Mutations in a nanobody modelled against a Hymenobacter rhodanese-like domain

An arginine in a surface loop supplied the site's only salt bridge in the starting model, beside a stretch of valine-rich strands. The target was a rhodanese-like domain-containing protein from Hymenobacter, and the binder was a nanobody (VHH). All structures and outcomes were computed, and none was measured experimentally.

Target sequence: MVVLDVRTPEEFSTGHLRGAQNLNFRDPNFPSLLAGLDTTKTYVLYCASGNRSGKASVLMQEKGFRKLVNAGAYKDLKAAGVKTE

Starting nanobody sequence: QVQLVESGGGLAKPGGSLRLSCVATGTSFIIFTPGWYRQAPGKDRELVAEITPGGRTNYADSVKGRFTISRDDAKNAVYLQMSDLKSEDTAVYYCNIHVVSIRDGRLSENTYWGQGTRVTVSS

Backbone model:
Amino acid sequence: MVVLDVRTPEEFSTGHLRGAQNLNFRDPNFPSLLAGLDTTKTYVLYCASGNRSGKASVLMQEKGFRKLVNAGAYKDLKAAGVKTE
Amino acid sequence: QVQLVESGGGLAKPGGSLRLSCVATGTSFIIFTPGWYRQAPGKDRELVAEITPGGRTNYADSVKGRFTISRDDAKNAVYLQMSDLKSEDTAVYYCNIHVVSIRDGRLSENTYWGQGTRVTVSS
Repeated sequence: MVVLDVRTPEEFSTGHLRGAQNLNFRDPNFPSLLAGLDTTKTYVLYCASGNRSGKASVLMQEKGFRKLVNAGAYKDLKAAGVKTE
Repeated sequence: QVQLVESGGGLAKPGGSLRLSCVATGTSFIIFTPGWYRQAPGKDRELVAEITPGGRTNYADSVKGRFTISRDDAKNAVYLQMSDLKSEDTAVYYCNIHVVSIRDGRLSENTYWGQGTRVTVSS
């Protein structure tokens, strides 16, 4: 399982889920960055509100990723008890 | 712990219909990706249908056009509507759920299988 924070690097640096990878959805190269990912793994995506992670999950489905979870907003996950760093 | 409750199996005649249900219950889990599998006597377990959180479906060729998978995220449920049943559909049907939950302050992935529900299609 891989946790993807699809927010900007600036947002990520101010606080993120412990162990999350940052993969900036607004990066023009985001579709190309997906090529380095193992499509057989489960990916849990979050962003600030869930909007970017929803769009990222749709794009990843088109790229052959099968196990995708839109986990929604960072602040909601933090409030639910997920550790941050 | 996630608990699965499967229902809707039983005896059907060829051309008949059954609806399988699988409801996941448990503590703190966020999202799941469910599917239905089946295993006929003497055969390997095979995928029947799966549905992504975004609603994209995938069906085995042998059931395409006859079976419909759906989900109700408010109830953490997945359904398999089986129509135009054939004797070849006779099998034990298993619900499979991939769950992401919070455990010890971390996101955790787990896979759960139902106990299976028997579907028998005979004249």

Numbering is sequential along each chain, with no antibody scheme applied. In the nanobody's CDR2, Glu50 paired with that arginine, Arg66, while Thr52 and Arg56 hydrogen-bonded to target Gln61. CDR3 lay against target Val3, Val44, Val69 and Val82. Each variant was made from, and compared with, the best design so far, termed the incumbent.

Our calculations indicated that H98L in CDR3 was neutral toward complex formation. The histidine had only grazed target Lys67, and the leucine packed against target Thr42 instead. This small exchange left the incumbent in place.

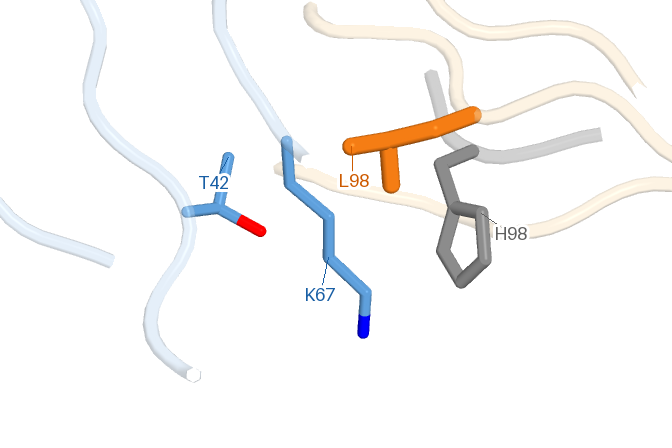
H98L beside target Thr42 and Lys67, with the old side chain gray, the new one orange and target residues blue, as in all close-ups. These views use one predicted model apiece and draw its polar contacts as dashes; the description keeps to bonds found in a majority of the models.

Scoring L107F in CDR3 suggested better binding. The leucine had rested on target Val3 and Val82; the phenylalanine kept both and also reached Met1, Leu17, Val44, Ala71 and Leu77. The larger ring probably filled this hydrophobic hollow more completely, outweighing the loss of contact between nanobody Ile102 and target Ala80. The mutation was carried forward.

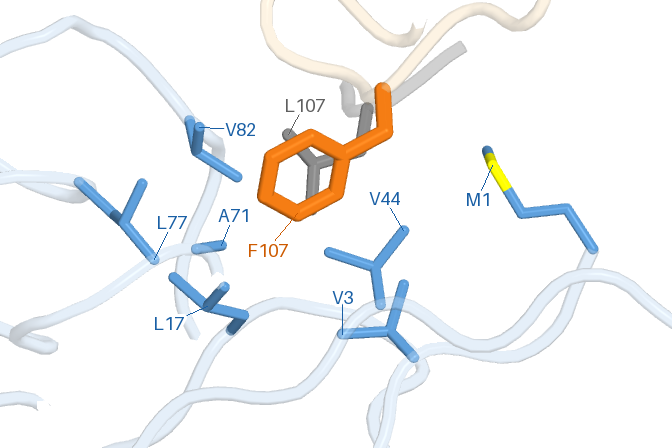
L107F among target Met1, Val3, Leu17, Val44, Ala71, Leu77 and Val82.

Scoring placed S108R, at the next CDR3 position, level with the incumbent. Serine and arginine alike only brushed target Met1, so the added charge apparently found no partner. It was not retained.

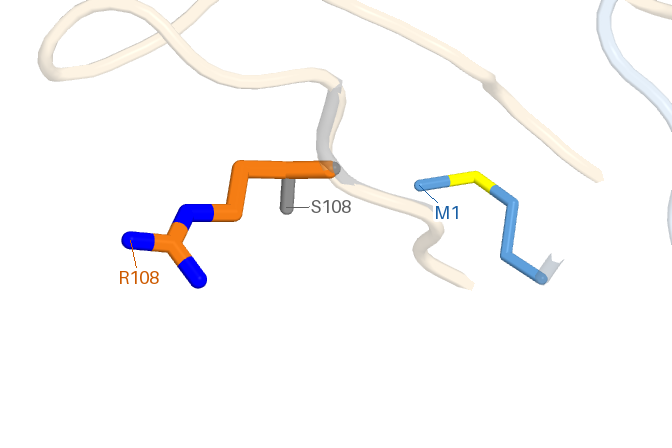
S108R near target Met1.

On our prediction, R56K in CDR2 with V100T in CDR3 would weaken binding. Lysine lost the arginine's hydrogen bond to the backbone of target Gln61. Threonine, though similar to valine in shape, brought a hydroxyl to nonpolar target Val44 and Val69 and made only glancing contacts. Either loss could have been responsible, and the pair was discarded.

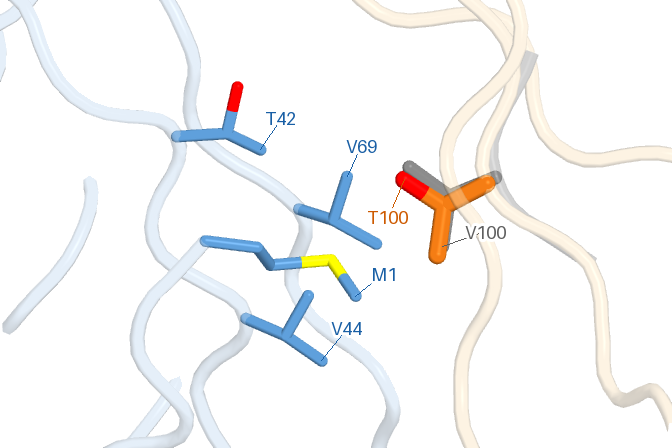
V100T near target Met1, Thr42, Val44 and Val69.

Predicted binding after R106Q in CDR3 was essentially unchanged. Glutamine removed a positive charge near target Lys83 but formed no lasting contact, suggesting that the repulsion had cost little. The incumbent stood.

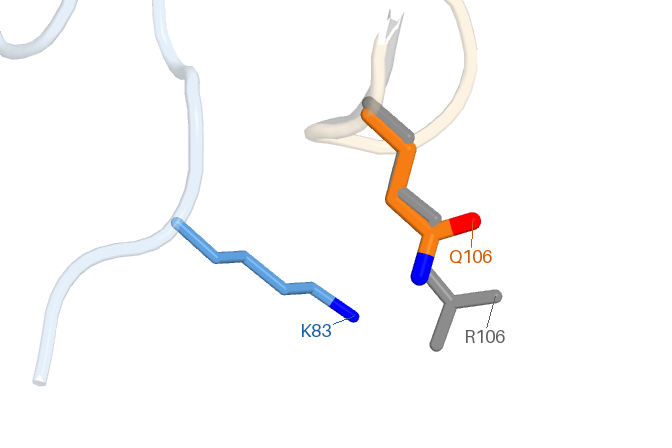
R106Q near target Lys83.

V100D with D104S, both in CDR3, appeared highly unfavorable to modelled binding. The variant could not be placed reliably on the target and was dropped. Nanobody Asp104 had scarcely met target Lys83, whereas Val100 had packed against target Val44 and Val69. Burying a carboxylate there was the likelier problem, although neither mutation was tested alone.

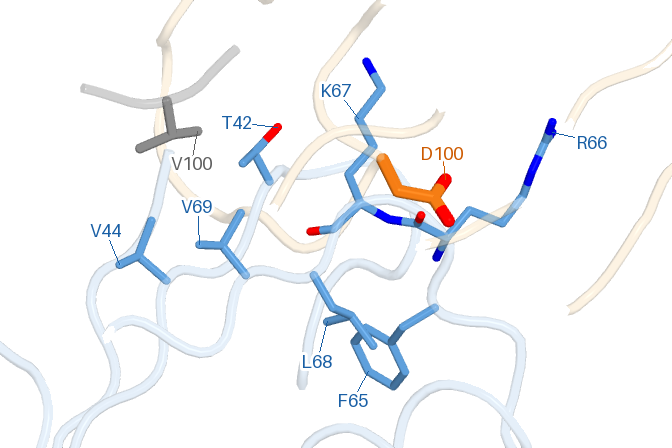
V100D laid onto the earlier pose, near target Thr42, Val44 and Phe65 through Val69.

The calculations indicated that I102P in CDR3 disfavored complex formation. The isoleucine had packed against target Val82, and with proline no dependable binding geometry emerged. Proline shortens the side chain and constrains the backbone, either of which may have disturbed the loop. Isoleucine was kept.

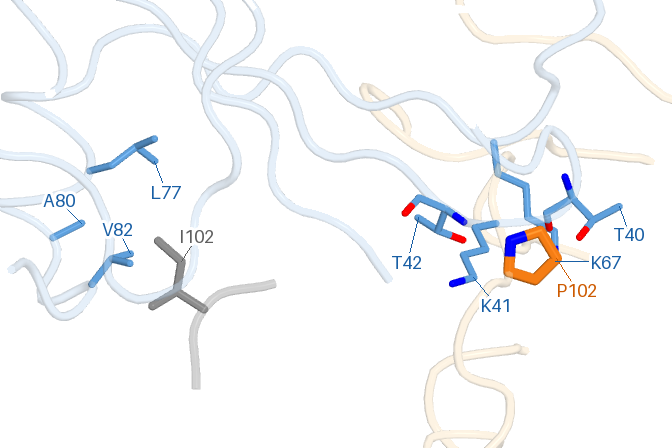
I102P laid onto the earlier pose, with target residues including Leu77, Ala80 and Val82.

Scoring G105R in CDR3 suggested poorer binding. The glycine had formed a backbone-to-backbone hydrogen bond with target Lys83; the arginine held no persistent contact, and the nanobody docked differently. A bulky, cationic side chain may not have fitted this close approach to a lysine. Glycine was kept.

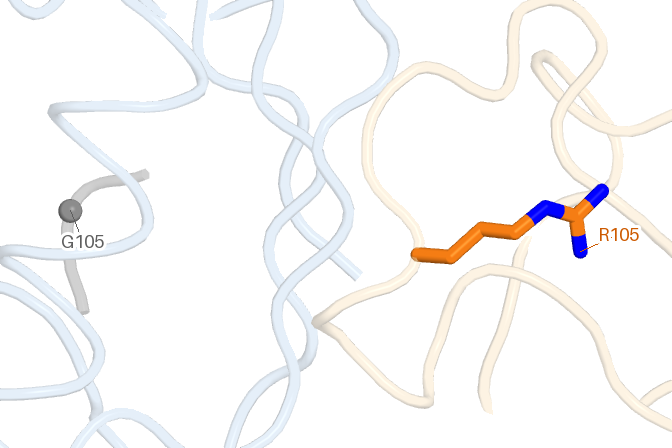
G105R with the old binder laid onto the new pose, where no target residue is close enough to draw.

Scoring placed R56S in CDR2, combined with I102P, G105F and S108H in CDR3, far below the incumbent. No reliable complex was obtained, and the set was rejected. It altered the residues holding target Gln61, Val82 and Lys83 all at once. The proline was already unfavorable alone, but the others' shares could not be separated.

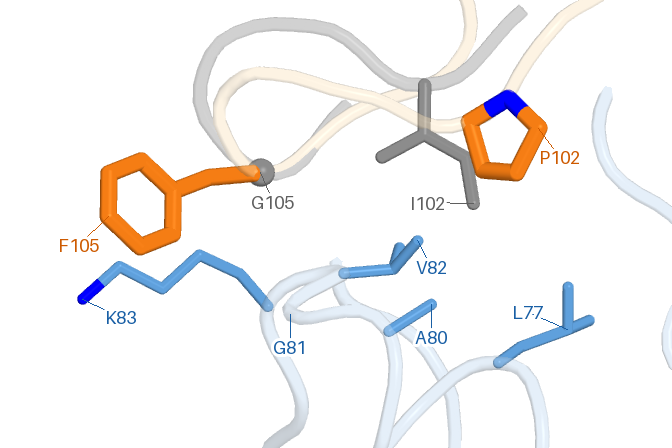
G105F and I102P near target Leu77, Ala80, Gly81, Val82 and Lys83.

On our prediction, F32M in CDR1, E50K in CDR2, and I102F and F107L in CDR3 would together make binding much weaker. Their placement on the target was uncertain, and none was kept. E50K turned the salt-bridge partner of target Arg66 into a like charge, and F107L undid the earlier gain. The other mutations replaced side chains packed on target Thr42, Lys67, Val69 and Val82, with unknown individual effects.

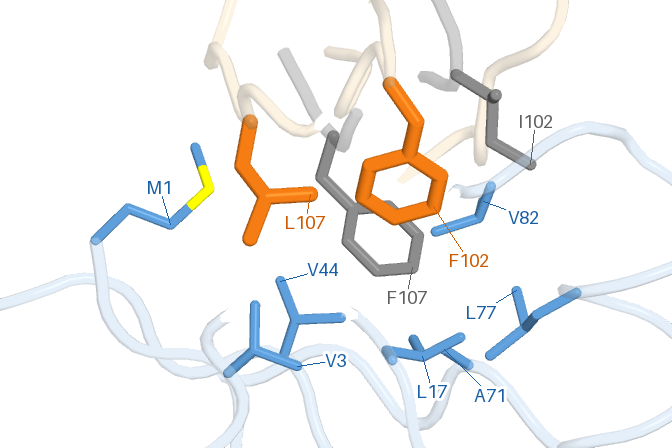
F107L and I102F with target residues including Val3, Val44, Leu77 and Val82.

Predicted binding after P53Y with G54L in CDR2 was improved. The proline and glycine had made only marginal contact with target Leu68 and Gln61, respectively. Tyrosine now packed against target Val69 and Asn70, and leucine against Ser57, Val58 and Gln61 on the helix. The larger side chains seemed to cover previously unused surface, and both entered the incumbent.

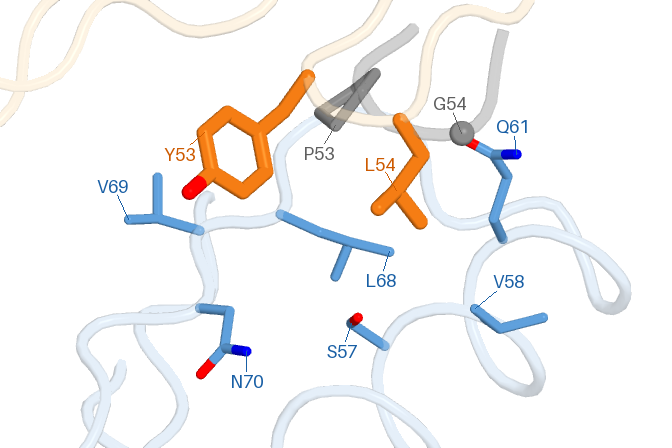
G54L and P53Y against target Ser57, Val58, Gln61, Leu68, Val69 and Asn70.

N58K in CDR2 with H98L and S108R in CDR3 appeared unfavorable to modelled binding. Leu98 of the nanobody packed against target Lys67, its Phe107 regained contact with target Val82, and its Arg108 stayed peripheral. The new lysine, however, lost the asparagine's faint contact with target Arg66. Since the other mutations had been neutral singly, repulsion from that arginine was a plausible but unproven cause. The incumbent was unchanged.

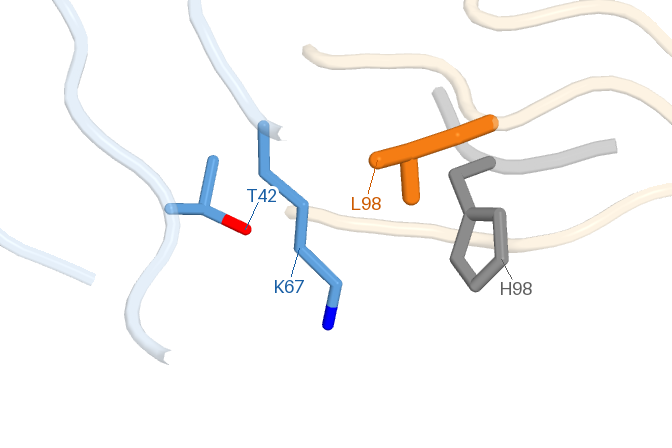
H98L near target Thr42 and Lys67.

Our calculations indicated that F32I and T33L in CDR1, with D104G in CDR3, favored complex formation. Isoleucine preserved the packing on target Thr42, Lys67 and Val69, and glycine remained at the fringe of target Lys83. Leucine traded a hydrogen bond to the backbone of target Arg66 for packing on Arg66 and Lys67, whose long carbon chains can suit a nonpolar neighbor. Nanobody Thr52 also came to rest on Arg66. All three were carried forward, with no single one credited.

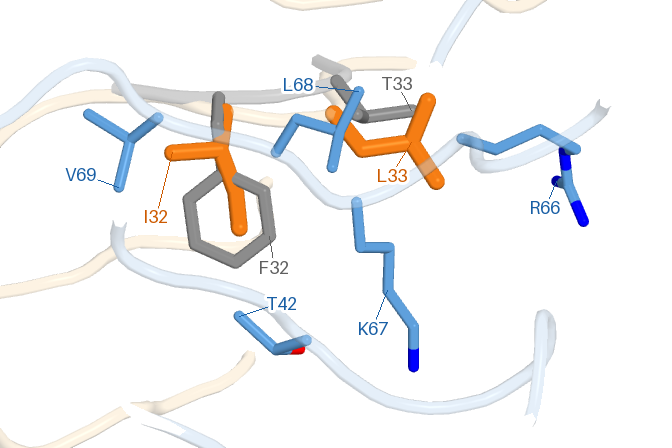
F32I and T33L beside target Thr42, Arg66, Lys67, Leu68 and Val69.

Scoring L33E in CDR1 and L54T in CDR2, together with F107W and E109W in CDR3, suggested much poorer binding. No trustworthy docked arrangement resulted, and the variant was discarded. Polar residues replaced the leucines lying on target Arg66 and Lys67 and on the helix. Tryptophan may have overfilled the hollow at nanobody position 107, and at 109 it removed the glutamate that hydrogen-bonded to target Thr42.

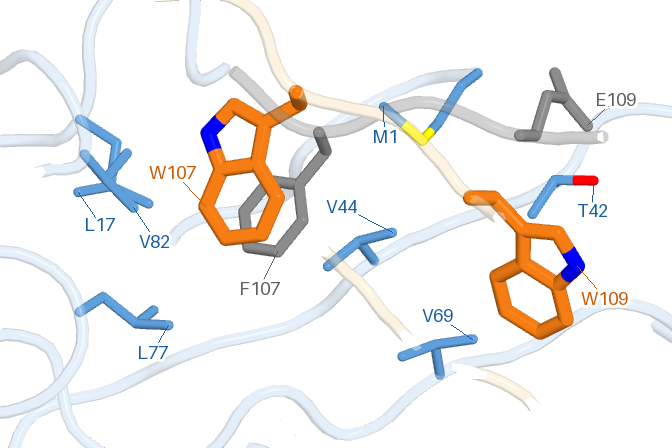
F107W and E109W with target residues including Met1, Thr42, Val44 and Leu77.

Scoring placed Y53N and L54I in CDR2, with S108T in CDR3, below the incumbent. Asparagine exchanged the ring's packing on target Leu68, Val69 and Asn70 for a hydrogen bond to the Leu68 backbone. Isoleucine reached only Gln61 on the target helix, and threonine still just skimmed target Met1. Nanobody Ile30, Thr52 and Val100 also lost packing, which a new salt bridge from its Glu109 to target Lys67 apparently did not offset. The set was not adopted.

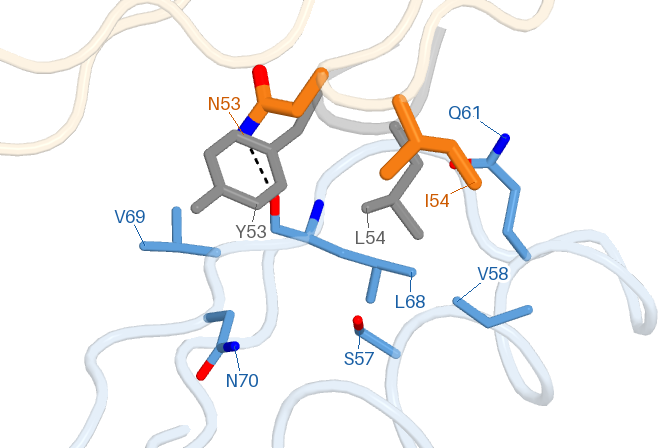
Y53N and L54I near target Ser57, Val58, Gln61, Leu68, Val69 and Asn70.

On our prediction, L33D in CDR1 with E109M in CDR3 would weaken binding. Aspartate stayed against target Lys67 but lost the packing on Arg66, and formed no salt bridge with either. Methionine lay on target Thr42 without the glutamate's hydrogen bond or its contact with Met1. Both losses may have mattered, and the incumbent was retained.

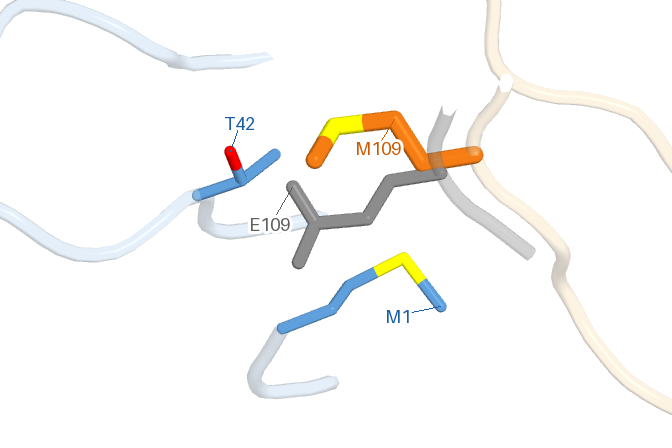
E109M near target Met1 and Thr42.

Predicted binding after I32A in CDR1, with H98L, S108R and E109D in CDR3, was improved. Aspartate kept the hydrogen bond to target Thr42 and packed against both Thr42 and Met1. Leucine, like the histidine, lay on target Lys67, and arginine remained marginal. Alanine gave up the packing on target Thr42, Lys67 and Val69, so the contacts did not readily explain the gain. All four were retained.

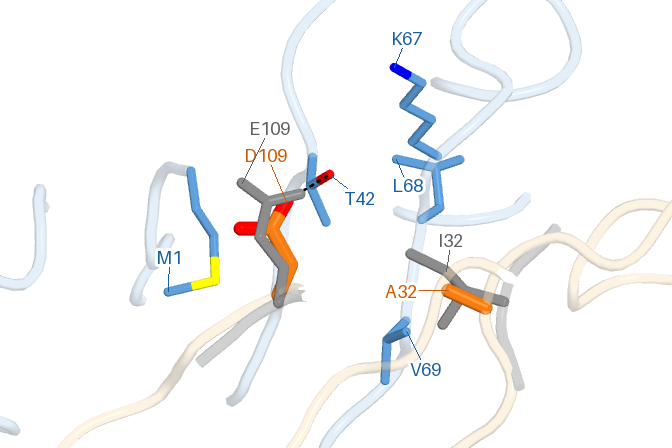
I32A and E109D near target Met1, Thr42, Lys67, Leu68 and Val69.

This variant was the best overall, with a confidently modelled interface and far better predicted binding than the start. It carried F32A, T33L, P53Y, G54L, H98L, D104G, L107F, S108R and E109D.

Final nanobody sequence: QVQLVESGGGLAKPGGSLRLSCVATGTSFIIALPGWYRQAPGKDRELVAEITYLGRTNYADSVKGRFTISRDDAKNAVYLQMSDLKSEDTAVYYCNILVVSIRGGRFRDNTYWGQGTRVTVSS

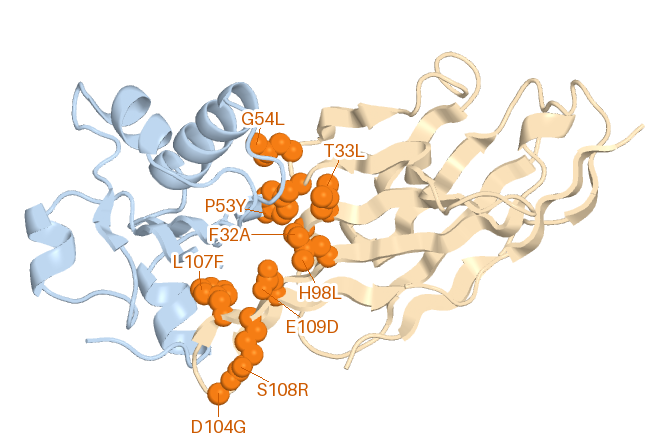
The final complex, with the target pale blue, the nanobody pale orange and side chains differing from the start as orange spheres.

Overall, the predictions favored nonpolar coverage of this target, supported by a few polar anchors. The clearest preference was for phenylalanine at nanobody position 107, in the hollow around target Val3, Val44 and Leu77, with Val100 and Ile102 covering the neighboring valines. In CDR2, tyrosine at 53 and leucine at 54 were favored together against the target's strand and helix. The retained anchors were Glu50 to target Arg66, Thr52 and Arg56 to target Gln61, the Gly105 backbone to target Lys83, and an acidic residue at 109 to target Thr42. Nanobody positions 98, 106 and 108 tolerated the single mutations tried.

The predictions argued against proline at nanobody position 102 and arginine at 105. Less certainly, because these were tested only in combinations, they disfavored polar residues at 100, acids at 33, tryptophan at 107 and positive charges near target Arg66.